Scientist: What surface does this minibinder cover?

Colleague: A largely hydrophobic helical stretch and a nearby loop on the target, a bacterial transferase hexapeptide (six repeats) protein. The structures and binding effects we discuss are all computed, not measured.

Scientist: The target sequence is: MIHLRLADFLSALLYRMLGRVFGMFGAYGRGARIVRPRHIFGARNIYLGPDASILGGAYLIARGGTDQPPRLELAEGAAVGHLAHIVCLRRVSIGAHALLADRVFITDNGHSYADAGRPIVQQPLQYLGDAEIGPGSWVGEGASIIAARVGRNCVIAAGAVVTRDIPDYSVAVGAPARVVRRYCPERQAWLRTGSDGNFTE

The starting binder, 77 residues long, is: GSIKSIMRVIYMYMFLDKYLDEEDPELRALLERLMALLRKAFMALLAGDDEGVEENFEKFVKLGKKFEKEYRKKKGQ

A model of the two together, with the target as the first chain:
Amino acid sequence: MIHLRLADFLSALLYRMLGRVFGMFGAYGRGARIVRPRHIFGARNIYLGPDASILGGAYLIARGGTDQPPRLELAEGAAVGHLAHIVCLRRVSIGAHALLADRVFITDNGHSYADAGRPIVQQPLQYLGDAEIGPGSWVGEGASIIAARVGRNCVIAAGAVVTRDIPDYSVAVGAPARVVRRYCPERQAWLRTGSDGNFTE
Amino acid sequence: GSIKSIMRVIYMYMFLDKYLDEEDPELRALLERLMALLRKAFMALLAGDDEGVEENFEKFVKLGKKFEKEYRKKKGQ
């Protein structure tokens, strides 16, 4: 609110009307907002829970191409920063109250390159696996989530590239991302871990 | 369209926004009619048809008064 400009206000109003009155989205929950998106393809496949928000400049694609319709879902209170790039062929989900910083990239797909005799741009998109961000997690600026599940209440460092699942209550860093801390309930603290995920003290 | 037409569509939406989650069947029926009028006014606005905006806005205001009366009756106010 403090930094809301008139253009942002009018854009959010427009998209709320398109979602709530015109039914252009799969769901557009009470209080949800989208601000000045750069591109939305497949709004009918995008589901915004209550108070979910997407800040300016987002590039959102939810297109078909598999045996199931795509579903791009933001649960209640999920917050996505500026310039997000989210591409959904089948399933991308952002959990309740997850916080995604600016410039986050999320995809459940990529181009096939199986045919060495053709340029990759001429090969189809293929589903690589669900992309999921668990409730309460914080994804740092410029991080990428590629066909992987980030668990509940995780921290994904800025610029990290997640290509494998991250367990609940973990801090992951790097490209490819690895877990370097996990919450230890017995000590009530976030403790360092080795590359195998075991506590090191 | 004109500034007046834009402001009318904004007014219509801001009115509806307060009640979009109402589930009472009778109130819901009135809301669906109000939303239909907003859709028509918005499409008229995009077509540059200020008379169409005005017509649907006026119908909306009349129906909105009926909605508010029914809302107060049902909520005990």

How do they meet?

Colleague: The binder's first helix sets Ile10 and Tyr13 against the target's helical surface, and its second contributes Met35, Leu38, Arg39 and Phe42. Binder Asp17, Leu20 and Asp21 face target arginines.

Scientist: The first round is M35E+L38A. Should it be considered a gain-of-binding variant?

Colleague: No, it is predicted to lose a great deal of binding. In the parent, meaning the best design so far, both residues touch target Val21, and Leu38 also reaches target Met17. The variant has no reliable bound arrangement. A charge beside a hydrophobic patch may be costly, but this round cannot separate the swaps. The starting design stays.

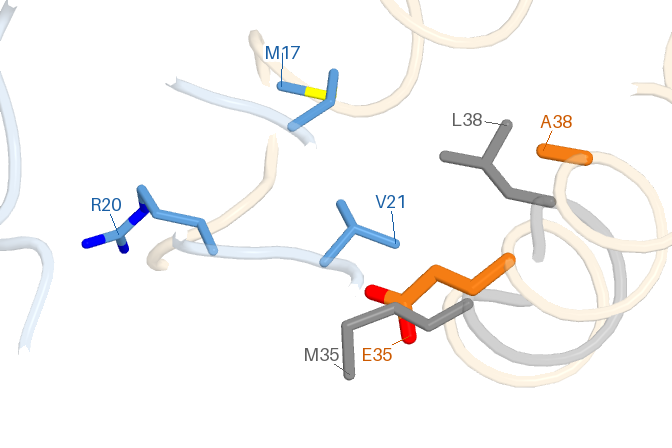
M35E+L38A near target Met17, Arg20 and Val21, with old side chains gray, new ones orange and target residues blue. Here and below, any dashes link polar atoms that lie close in one sampled model; the text goes by what most predictions agree on, which may be fewer bonds.

Scientist: Relative to the parent, would I10Y+D17E be expected to raise or lower binding?

Colleague: Lower it, most likely, so neither swap is kept. In the first helix, binder position 10 rests on target Leu13 as either isoleucine or tyrosine. Binder Asp17 forms a salt bridge with target Arg16, whereas Glu17 only grazes it. The extra methylene may misplace the charge, though the bulkier tyrosine could also contribute.

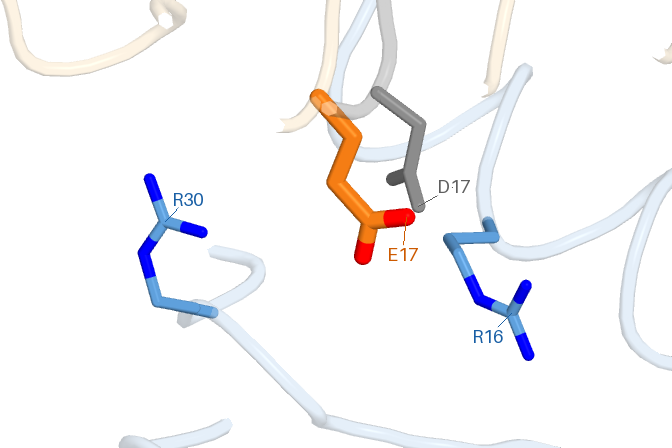
D17E with target Arg16 and Arg30.

Scientist: Summarise the binding consequence of M35Y alone.

Colleague: Greatly reduced binding, by prediction. Binder Met35 lies against target Val21, and with tyrosine there the binder cannot be placed with confidence. Perhaps a rigid ring fits these particular surroundings less easily than flexible methionine. The parent is unchanged.

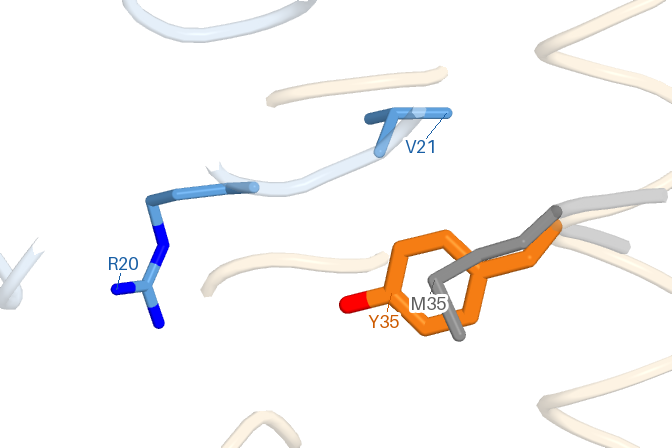
M35Y beside target Arg20 and Val21.

Scientist: If we swap in L38A alone, does the binder hold onto the target any differently?

Colleague: Yes, it is predicted to hold on better, and it becomes the parent. Ala38 gives up leucine's contacts with target Met17 and Val21, but the first helix gains others: binder Ile10 with target Leu10, binder Met14 with target Phe9, and binder Asp17 with target Leu13. Meanwhile binder Tyr13 leaves target Arg16 and Val21, and binder Phe42 leaves target Met17. Removing bulk seems to let the binder settle differently. This also points to M35E as the likely problem in the first round.

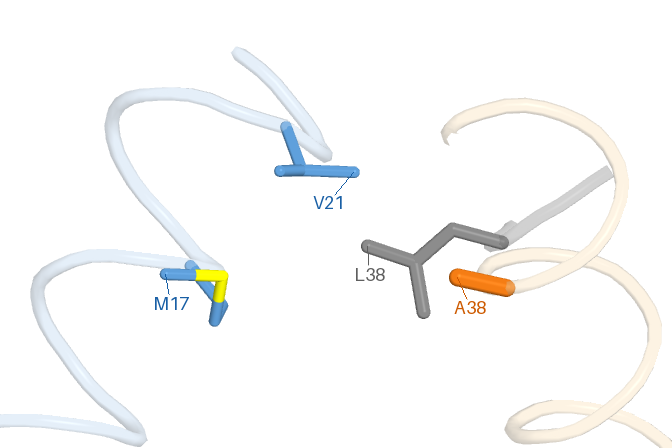
L38A with target Met17 and Val21.

Scientist: Does L20A count as a gain-of-binding variant?

Colleague: No, predicted binding falls sharply, and the swap is dropped. Leu20, in the loop after the binder's first helix, nestles against target Arg16, Met17 and Arg20. With alanine, no convincing complex emerges. Arginine has a hydrocarbon stem beneath its charged tip, and leucine probably covers those stems and the methionine as a methyl group cannot.

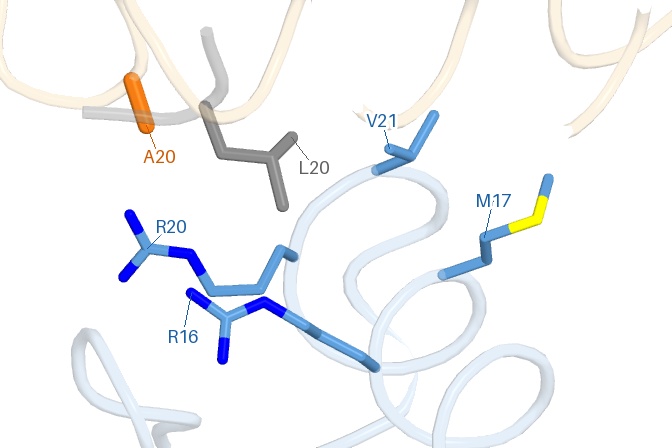
L20A among target Arg16, Met17, Arg20 and Val21.

Scientist: Would N56L be expected to raise or lower binding?

Colleague: Neither; it would likely leave binding about the same. Position 56 is in the binder's third helix, and neither asparagine nor leucine makes lasting contact with the target. Asn56 stays.

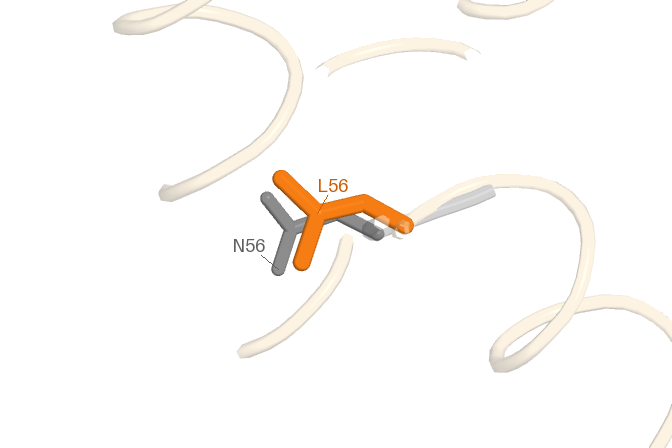
N56L, with no target residue near enough to be drawn.

Scientist: What is the binding consequence of D17Q+M35Y?

Colleague: Much weaker predicted binding, so the parent stands. Binder Asp17 touches target Leu13 and Met17 and pairs with target Arg16, while binder Met35 meets target Val21. The variant's position on the target is uncertain. Neutral glutamine cannot form a salt bridge, which is a plausible cost, but its effect is entangled with the tyrosine's.

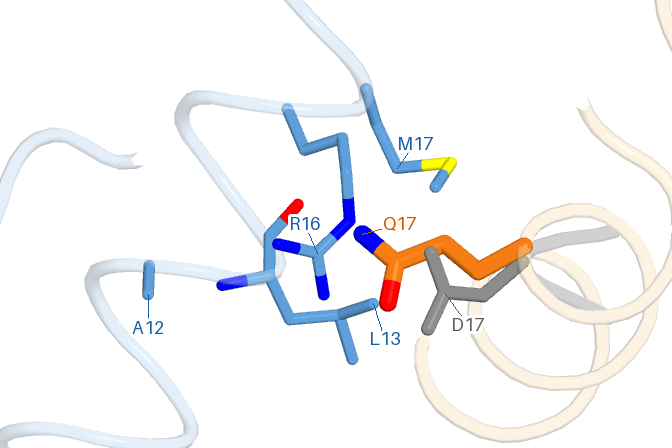
D17Q laid onto the earlier design's pose, with target Ala12, Leu13, Arg16 and Met17.

Scientist: With D21Q+F42M, does the binder hold on any differently?

Colleague: Yes, it loses much of its modelled hold, and both swaps are discarded. Asp21 in the binder's loop forms salt bridges with target Arg20 and Arg30, and Phe42 in its second helix leans on target Phe22. The variant has no dependable pose. Losing the charge, the aromatic ring or both could explain that.

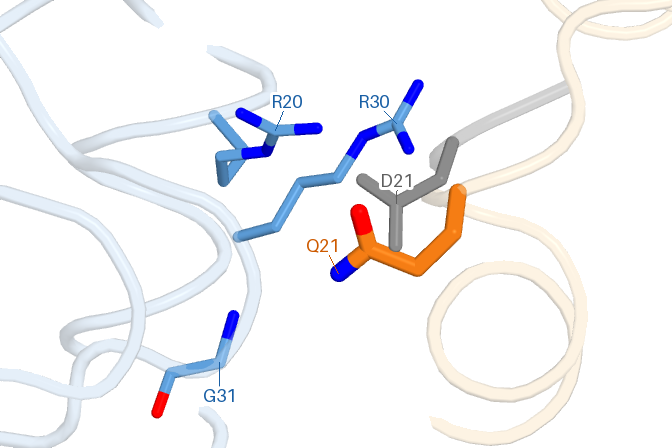
D21Q near target Arg20, Arg30 and Gly31.

Scientist: Should M14I be considered a gain-of-binding variant?

Colleague: No, the predicted effect is about neutral. Met14 in the binder's first helix touches target Phe9, while the shorter, branched isoleucine just brushes target Leu13. That suggests the Phe9 contact adds little by itself. The parent keeps Met14.

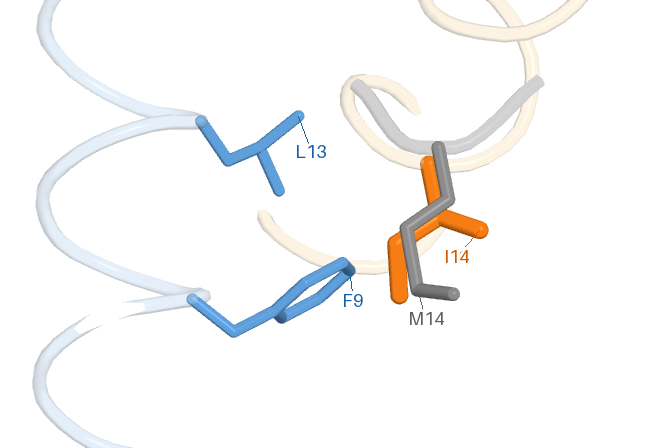
M14I with target Phe9 and Leu13.

Scientist: Relative to the parent, would M35Y+M43F raise or lower binding?

Colleague: Raise it, according to the prediction, and both swaps join L38A in the parent. Binder Tyr35 sits against target Val21, as methionine does. Further along the second helix, Met43 has no consistent partner on the target, but Phe43 reaches target Phe22, giving it another aromatic neighbour alongside binder Phe42.

Scientist: How does that square with the earlier M35Y rounds?

Colleague: Context seems to matter. Tyr35 fares badly with Leu38 present, and again with Ala38 and Gln17. Here Ala38 may leave room for the ring while Asp17 is intact, or Phe43 may outweigh a cost from tyrosine. Neither swap is tried alone on the L38A parent, so the credit belongs to the pair.

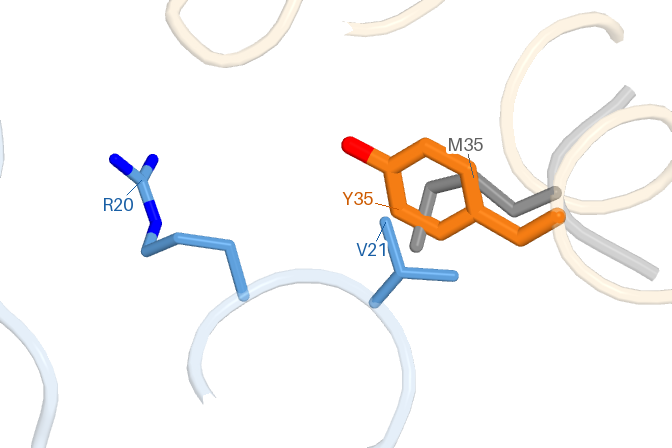
M35Y with target Arg20 and Val21.

Scientist: Summarise what Y13S+D21Y does to binding.

Colleague: Computed binding is severely reduced, and the pair is not kept. Binder Tyr13 spans target Leu13, Met17 and Phe22, and binder Asp21 pairs with target Arg20 and Arg30. The variant finds no clear seat. Serine is probably too small and polar for that patch, and tyrosine lacks aspartate's charge, so either could be responsible.

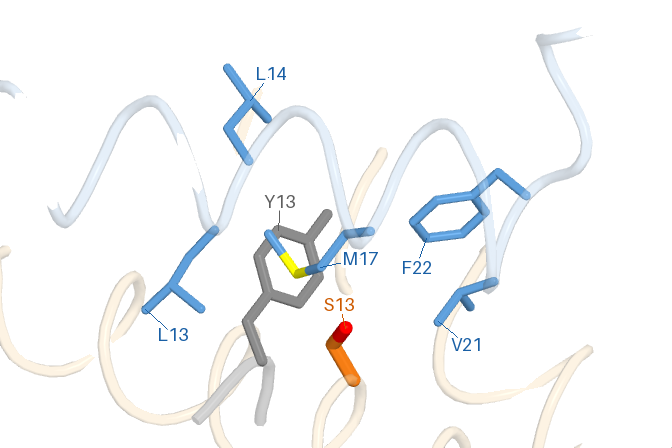
Y13S among target Leu13, Leu14, Met17, Val21 and Phe22.

Scientist: If we swap in R39V, does the hold change?

Colleague: Yes, the binder is expected to hold far less well, so Arg39 stays. From the second helix, it hydrogen-bonds to the backbone of target Val21 and lies along target Phe22. With valine, there is no trustworthy docking. That short side chain cannot donate a hydrogen bond and probably lacks the reach for the packing too.

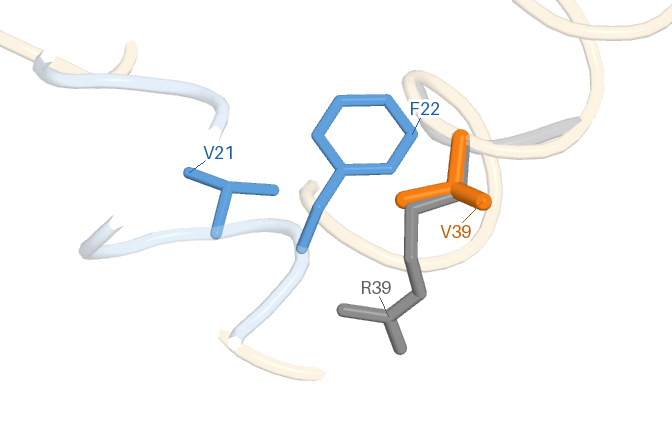
R39V laid onto the earlier design's pose, with target Val21 and Phe22.

Scientist: Is D21R a gain-of-binding variant?

Colleague: No, it shows a large predicted loss and is set aside. It replaces the acid bridging target Arg20 and Arg30 with another positive charge, and no well-defined complex results. Lost salt bridges and added repulsion are the likely reasons. As a lone swap, it shows that this binder position matters in its own right.

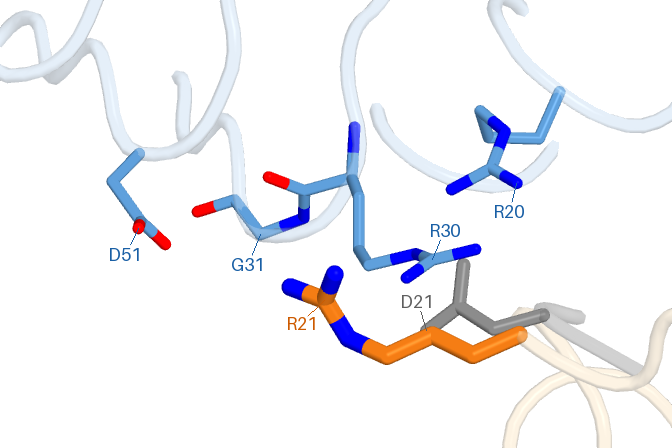
D21R laid onto the earlier design's pose, with target Arg20, Arg30, Gly31 and Asp51.

Scientist: Would you expect E23A+F42M to raise or lower binding?

Colleague: Lower it, and by a lot in the prediction, so the parent remains. Glu23 in the binder's loop forms a salt bridge with target Arg30, and binder Phe42 contacts target Phe22. The variant cannot be positioned reliably. Both rounds containing F42M go badly, but each also removes a loop acid, so the ring's own contribution is unresolved.

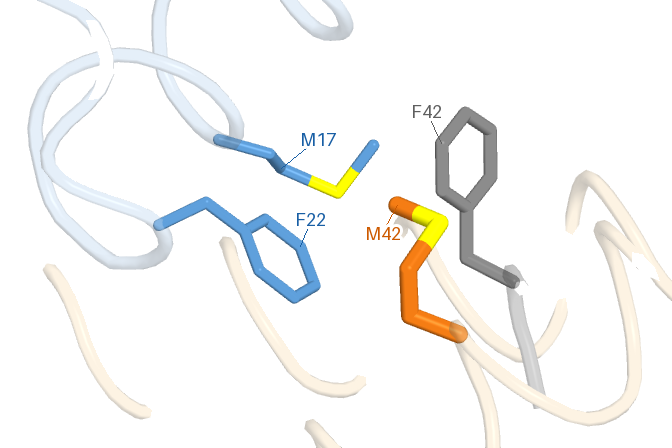
F42M beside target Met17 and Phe22.

Scientist: Summarise the binding consequence of Y13F.

Colleague: Enhanced predicted binding, making this the new parent. In the first helix, Phe13 keeps tyrosine's contacts with target Leu13, Met17 and Phe22. Elsewhere, binder Leu16 and Arg39 gain packing against target Val21, and binder Phe42 reaches target Leu14. Removing the hydroxyl from a hydrophobic setting may let the surfaces fit more closely.

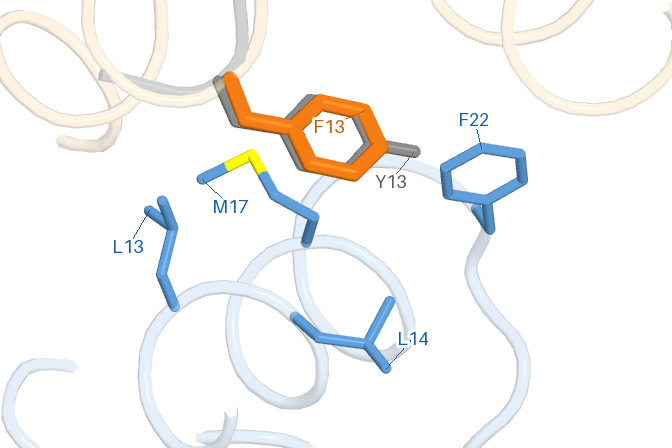
Y13F with target Leu13, Leu14, Met17 and Phe22.

Scientist: Which design comes out best overall?

Colleague: The one carrying Y13F+M35Y+L38A+M43F. It is predicted to bind far better than the start, and its interface is modelled with confidence. Its sequence is: GSIKSIMRVIYMFMFLDKYLDEEDPELRALLERLYALARKAFFALLAGDDEGVEENFEKFVKLGKKFEKEYRKKKGQ

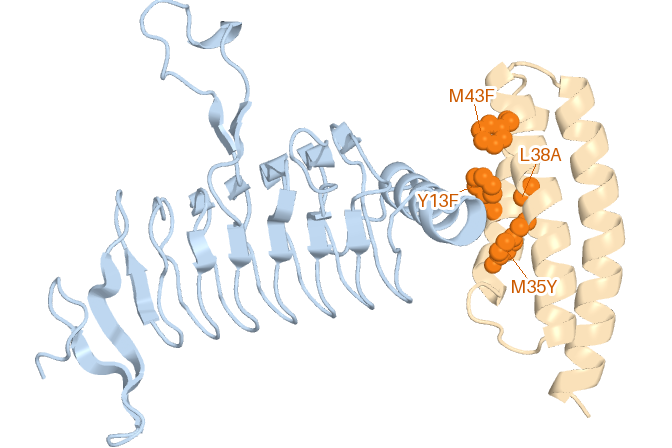
The whole final complex, with the target pale blue, the binder pale orange and side chains that differ from the start as orange spheres.

Scientist: So what does this target want from a binder?

Colleague: The predictions favor hydrophobic cover for its helical surface and acids for its arginines. At the centre, binder position 13 prefers phenylalanine to tyrosine against target Leu13, Met17 and Phe22. Binder Phe42 and Phe43 also meet target Phe22, and binder Tyr35 covers target Val21, though Tyr35 and Phe43 are supported only together. Binder Leu20 supplies hydrophobic bulk, and binder Arg39 a long hydrogen-bond donor for the target backbone. Binder position 38 does better small.

For charge, they favor binder Asp21 between target Arg20 and Arg30. Binder Asp17 facing target Arg16 and binder Glu23 facing target Arg30 also look worth keeping, although that evidence comes from paired swaps. In the binder, they disfavor a positive charge at 21, trimming Leu20 or Arg39, an acid at 35, and tyrosine at 35 without accompanying changes.